# Shaping a minibinder against RimP

Our target is ribosome maturation factor RimP, from Actinomycetes.

Target sequence: MAFPPAEAIADVIRPAAAARGLDIEDLKVTGAGRMSRVTVLVDGDDAPDLDAIEAVTRDISAALDEAEAAGEIDFGEKEYTLEVSTPGVSAPLTAPRHWRRNRNRLVRIRLDDGGQLVGRIGAFDEDGDRVIIVTSTGPKGRPKATGAILELAMVAQAVVEIEFSKAPAVELDLAGLDFDDAVTRLEELDK

Starting binder: GNYTIKTETLPEGLTLDQAKEIAEELRKKLKKNEIAIVLFRPGDIDFRHVLTNNSDLPFVATIKK

Structure prediction before any mutation:
Amino acid sequence: MAFPPAEAIADVIRPAAAARGLDIEDLKVTGAGRMSRVTVLVDGDDAPDLDAIEAVTRDISAALDEAEAAGEIDFGEKEYTLEVSTPGVSAPLTAPRHWRRNRNRLVRIRLDDGGQLVGRIGAFDEDGDRVIIVTSTGPKGRPKATGAILELAMVAQAVVEIEFSKAPAVELDLAGLDFDDAVTRLEELDK
Amino acid sequence: GNYTIKTETLPEGLTLDQAKEIAEELRKKLKKNEIAIVLFRPGDIDFRHVLTNNSDLPFVATIKK
């Protein structure tokens, strides 16, 4: 008996995640035979904390049990592992919501032309096509914030970078501005 | 960059609130460039939580079905 496909499982659990303000960002079925694993990546506009992950994991588990009892999905007699996680530092940013939800985090970006940069995610423009990327320059220990306007269409890959040090206040100040104010600030810095 | 990874398994029988408190204390003690992988089971859910001295890292909850 074949294990259910990822999309069938996602359809069953999406309402449980949505009830808690969470999207199913990815769902994978891995393993074979007796060792199947269902991995669900969840996130929301309000970042889930540990209590939220426990709660949604129980709701997802219950939804799967209910769907199986109703004959809507069939796992057979097989045990499997349900894993529910939040996006990690390796999660790619492939949609505008991913960038918005990671505002103020460092991101490693590879451009279509092969260029690379690491910067802090700031504001998007009104259309969601461009984002402020904040960087630091200047002497070690005395960083000065700078920034660039990045067109998302030019991004080949972007992943959140692990940040071990507290973010410089100058970077957070610039990243915290709305788009138009950030552009104005960047123009002032270039004078 | 260069990271040191430590795995910490918390005592059995903790509540989620107790495990959260211990994990937060551990996070505060981490040195720069240390990553802690904290394992705990406050019921029937196995948690794996990745910590640095910065609080914005993923949670993983696992349950056998």

Every structure and binding outcome here comes from computation, and none has been measured.

## The paired strands and a binder loop

Let's begin with T62V. The binder's Thr62, on its fourth strand, only grazes the target's Arg37, Thr81, Leu82 and Glu83. Predicted affinity holds steady. Valine settles against Glu83, apparently adding little, so the starting design remains our running best.

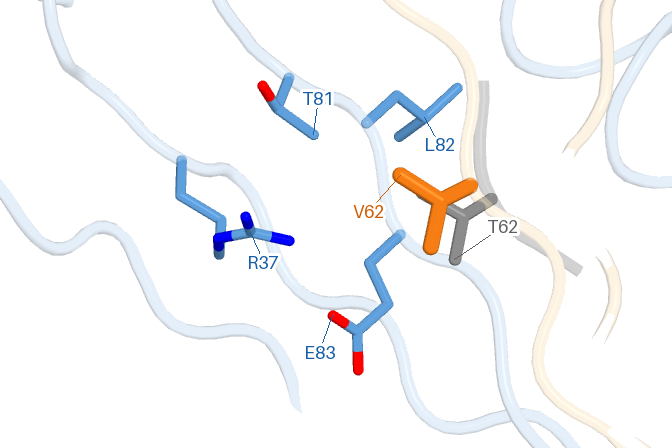
T62V, with the old side chain in gray, the new one in orange, and target Arg37, Thr81, Leu82 and Glu83 in blue. The close-ups each come from a single predicted structure, whose polar contacts are dashed; the description keeps to bonds found in a majority of the models.

Now take K32L, at a binder loop lysine that brushes target Ser165. Predicted affinity decreases sharply. No reliable bound arrangement emerges, and so faint an original contact doesn't explain the loss.

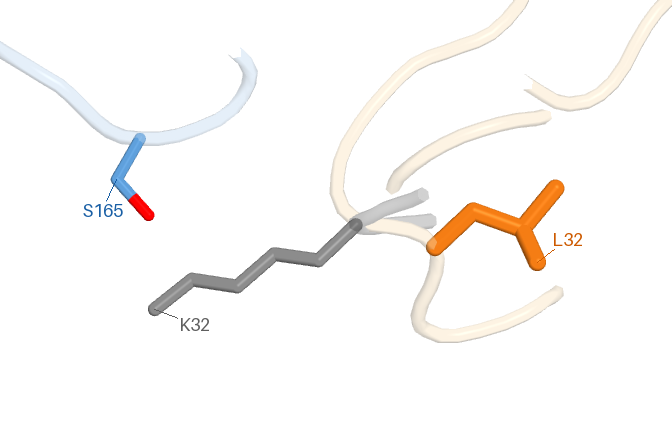
K32L beside target Ser165.

## Helix against helix

In the binder's helix, K20T replaces a lysine that rests on target Leu50 and forms a salt bridge with Asp51. We get a decrease in predicted affinity. Threonine hardly reaches Leu50 and has no charge to offer Asp51, and both shortcomings probably count.

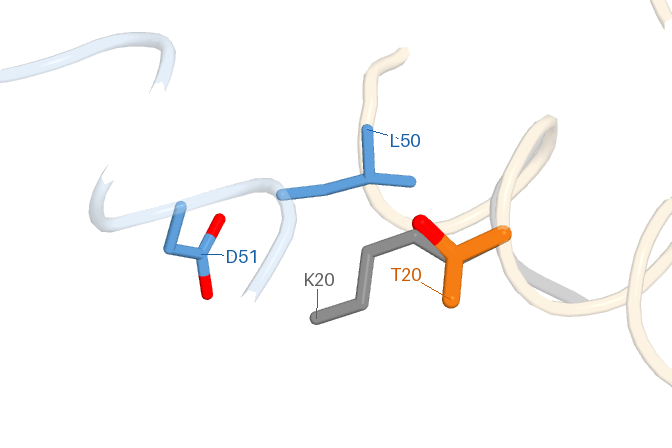
K20T with target Leu50 and Asp51.

One turn away, L16A shortens a binder leucine lying against target Leu50, Asp51 and Glu54. Predicted affinity decreases. Alanine merely skims those residues, suggesting that leucine's bulk fills the space between the helices.

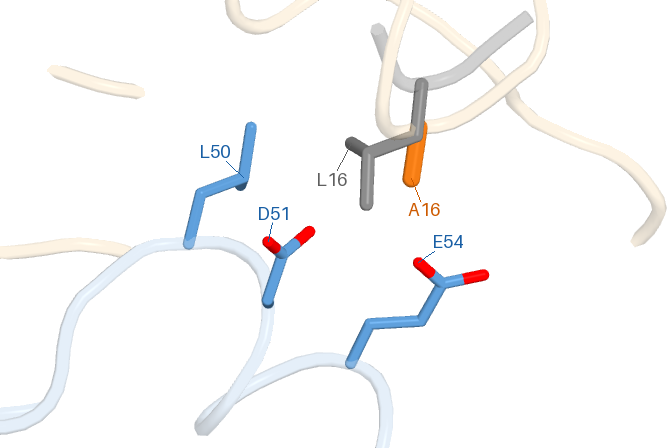
L16A facing target Leu50, Asp51 and Glu54.

## Beside the target's Phe164

On the binder's second strand, E34I changes a glutamate in glancing contact with target Phe164. The result is a large decrease in predicted affinity. The binder can't be placed with confidence, so we have no new contacts to tell us why.

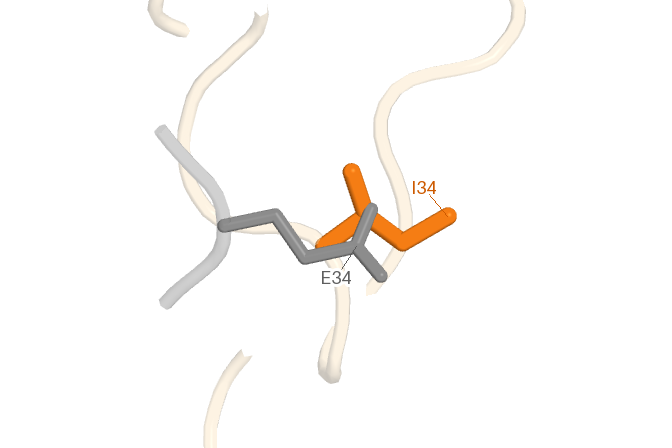
E34I, with no target residue near enough to draw.

Next door, I35A trims a binder isoleucine that leans on target Phe164. Predicted affinity is about the same. Alanine scarcely meets the ring, and binder Asn54 loses its hydrogen bond to the backbone of target Glu163. Those contacts seem dispensable here, but without a gain we keep isoleucine.

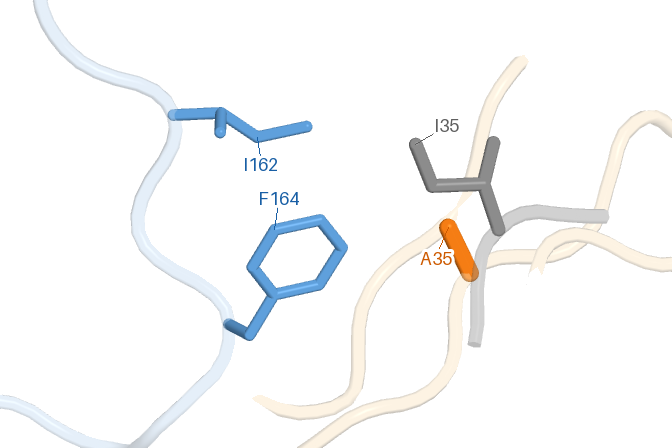
I35A near target Ile162 and Phe164.

## Along the target's helix and strand

Back at binder Lys20, the partner of target Leu50 and Asp51, we try K20Y. Predicted affinity decreases steeply. Tyrosine still covers Leu50 but, like threonine, loses the salt bridge. That points to the charge mattering, though the contacts don't show why tyrosine costs more.

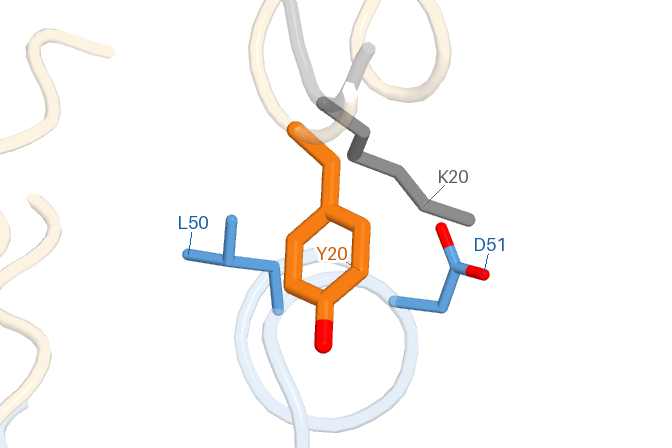
K20Y alongside target Leu50 and Asp51.

The swap I45V shortens a binder loop residue nestled against target Thr57 and Arg58. There is essentially no change in predicted affinity. Valine keeps just a light touch on Arg58, so snug packing here appears optional.

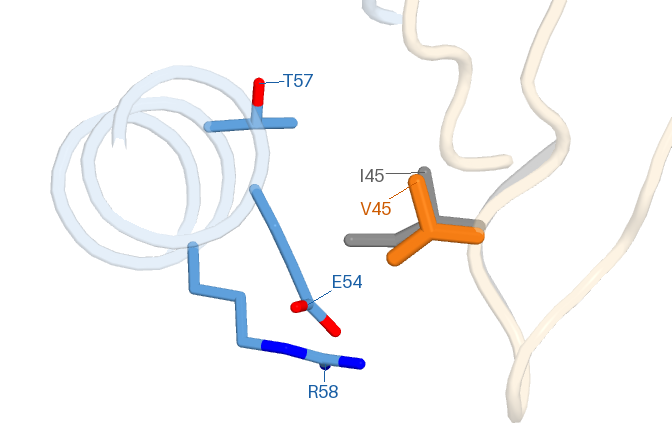
I45V with target Glu54, Thr57 and Arg58.

What about I45P, replacing that same isoleucine against target Thr57 and Arg58? Predicted affinity decreases greatly, and the modelled placement becomes uncertain. Since valine is tolerated, proline's constrained backbone is a likelier cause than its size.

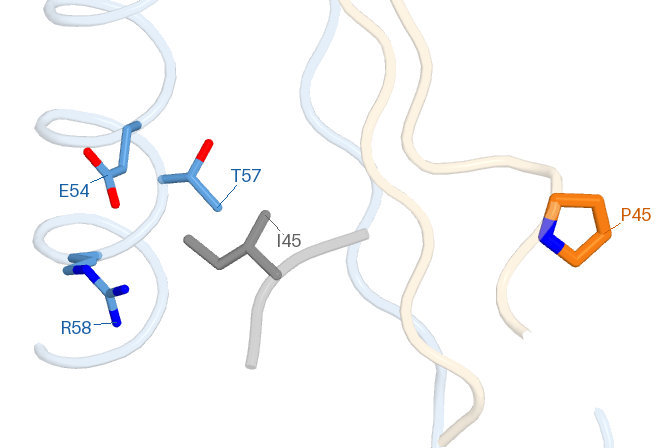
I45P near target Glu54, Thr57 and Arg58.

On the binder's fourth strand, K64Y replaces a lysine that lightly meets target Tyr80 and Thr81. Predicted affinity stays level. The new ring lies on Thr81, while binder Phe59 loses contact with target Ile53, and perhaps the two effects cancel.

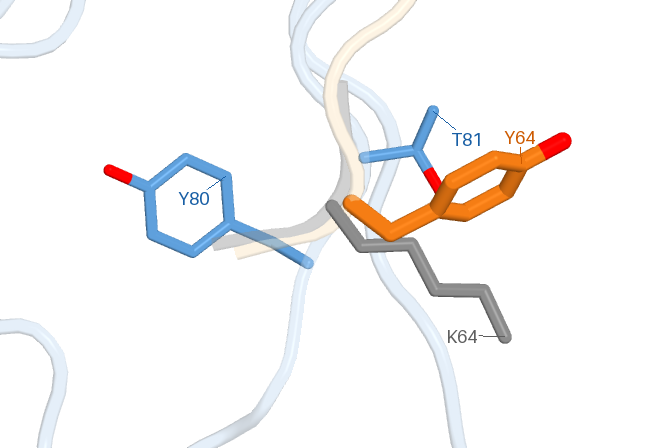
K64Y beside target Tyr80 and Thr81.

With L16E, we return to the binder leucine covering target Leu50, Asp51 and Glu54. This step brings a large decrease in predicted affinity. Glutamate puts a negative charge close to Asp51 and Glu54, probably adding repulsion to the loss of packing we saw with alanine.

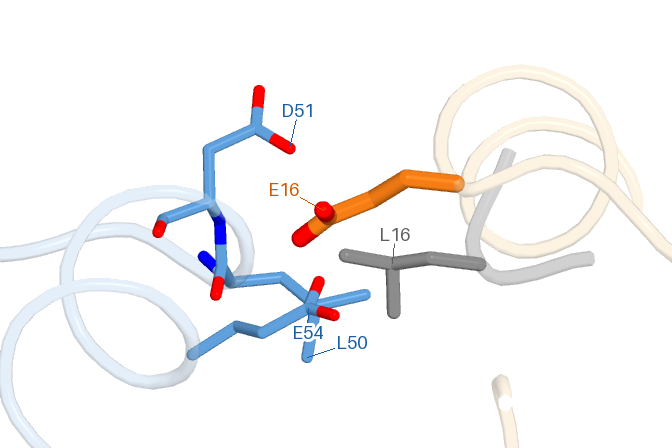
L16E opposite target Leu50, Asp51 and Glu54.

From the binder's third strand, Phe47 presses on target Leu50 and Glu54, and our swap is F47D. Predicted affinity decreases sharply. There's no trustworthy complex to inspect, but trading an aromatic ring for an acid plausibly uncovers Leu50 and repels Glu54.

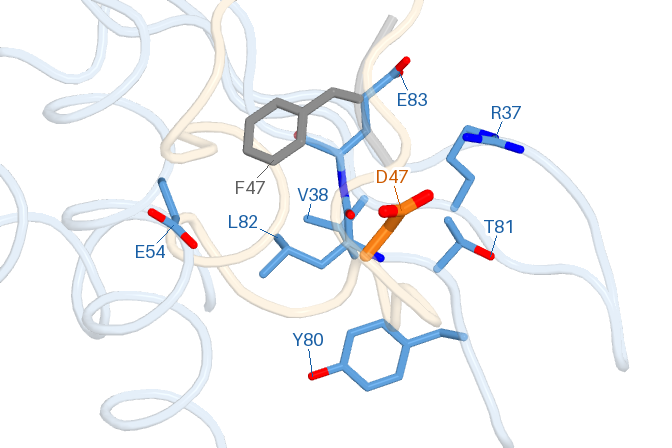
F47D, with target residues including Arg37, Glu54, Leu82 and Glu83.

## Around the target's Phe164 loop

Still working from the starting design, E34V revisits the binder glutamate that grazes target Phe164. Predicted affinity decreases. Valine makes no lasting target contact, binder Tyr3 and Thr52 come off Phe164, and binder Phe40 leaves target Leu50. Together with E34I, this suggests that a branched hydrophobic residue here disturbs how the binder sits.

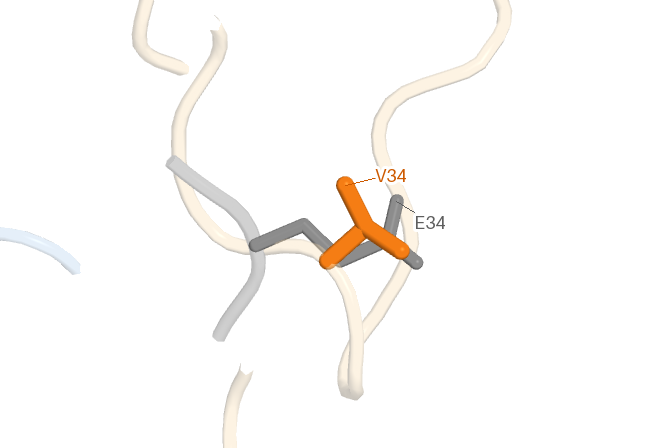
E34V, with no target residue within drawing range.

One position earlier, N33G removes the side chain of a binder loop asparagine that has no stable target contact. Predicted affinity increases greatly, and this becomes the running best. Glycine itself only brushes target Phe164, but binder Lys32 now lies against that ring, and binder Phe59 trades packing on target Ile53 for Thr86. Glycine's backbone freedom may let the loop turn more comfortably.

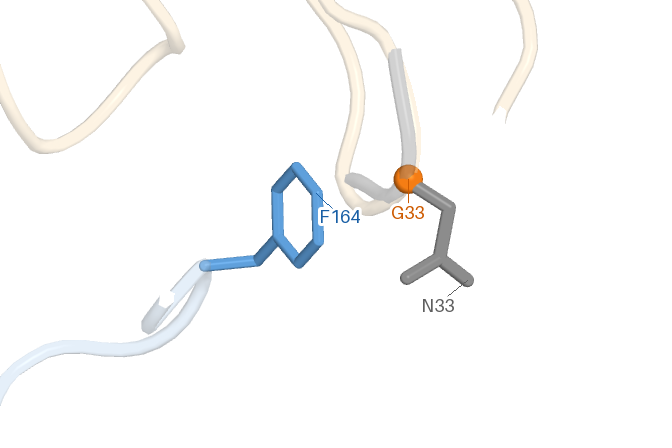
N33G near target Phe164.

## The paired strands and their flanks

Carrying Gly33 forward, we try K65Y. The binder's terminal lysine forms a salt bridge with target Asp65, and both touches and hydrogen-bonds to Ser61 and Tyr80. Predicted affinity decreases relative to the running best. Tyrosine keeps a hydrogen bond to Ser61 and rests on it and target Leu82. That apparently can't repay losing the salt bridge and the bonds to the Ser61 and Tyr80 backbones, so lysine stays.

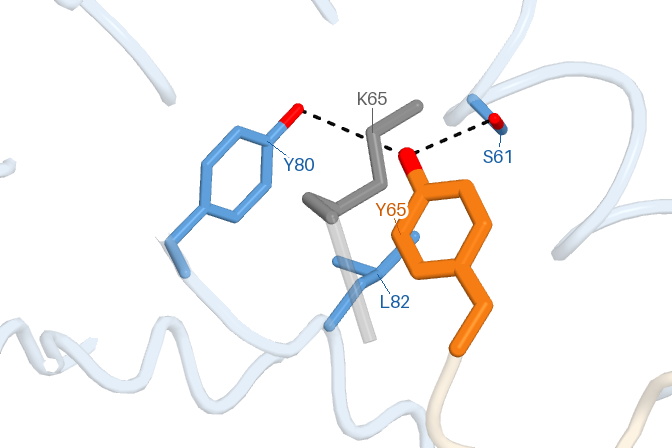
K65Y with target Ser61, Tyr80 and Leu82.

The swap I45T puts a polar group where the binder's isoleucine meets target Thr57 and Arg58. A large decrease in predicted affinity follows. Threonine holds no steady contact, binder Asp44 loses its salt bridge to Arg58, and binder Asn54 loses a hydrogen bond to the backbone of target Ser165, although binder Phe59 regains target Ile53. Similarly sized valine was tolerated, albeit before N33G, so polarity is the likely problem.

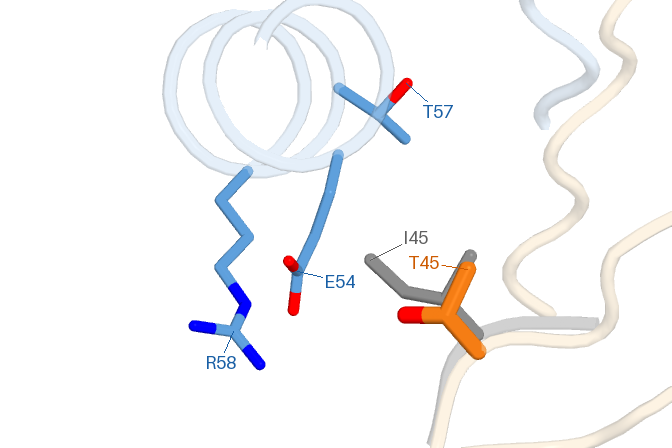
I45T facing target Glu54, Thr57 and Arg58.

On the binder's fourth strand, P58Q replaces a proline sitting against target Gly88. Predicted affinity increases, giving us a new running best. Glutamine keeps that contact and hydrogen-bonds to the backbone of target Thr86, while binder Leu57 gains packing on target Ile162. Proline can't donate a hydrogen bond, so the added bond and a less constrained strand may both help.

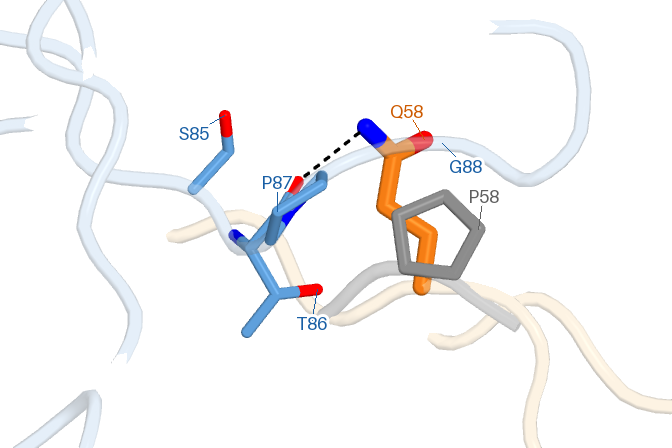
P58Q beside target Ser85, Thr86, Pro87 and Gly88.

## The whole interface

The best design overall carries N33G and P58Q, with a large increase in predicted affinity over the start and a confidently modelled interface.

Final binder: GNYTIKTETLPEGLTLDQAKEIAEELRKKLKKGEIAIVLFRPGDIDFRHVLTNNSDLQFVATIKK

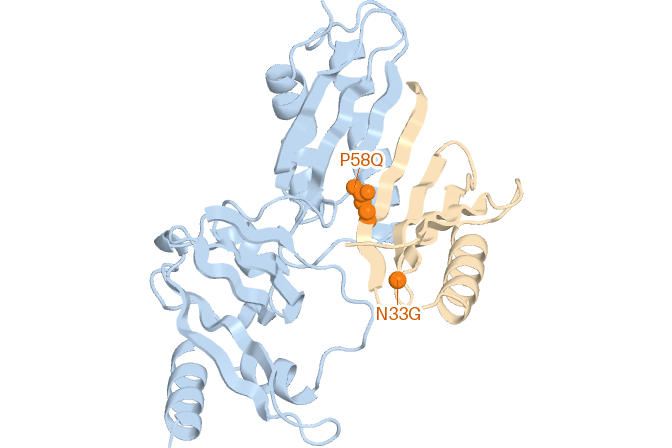
The final complex, with the target in pale blue, the binder in pale orange, and the N33G and P58Q sites as orange spheres.

So what does RimP want? The predictions favor a binder strand that pairs with the target's backbone, with binder Phe59, Ala61, Ile63 and Lys65 bonded to target Thr86, Val84, Leu82 and Tyr80, respectively. They prefer a hydrogen-bonding glutamine at binder position 58 and a lysine at 65 that reaches target Asp65. Extra packing from binder positions 62 and 64 makes little difference.

Against the target's helix, they favor hydrophobic bulk at binder positions 16 and 47, a long positive side chain at 20 for target Asp51, and isoleucine or valine at binder position 45. Near target Phe164, they favor the binder's run of Lys32, Gly33 and Glu34, while position 35 tolerates alanine.

The predictions argue against acids at binder positions 16 and 47, giving up the lysines at 20 and 65, and proline or threonine at 45. They also disfavor the hydrophobic replacements tried at 32 and 34, even though both positions begin at the very edge of the interface.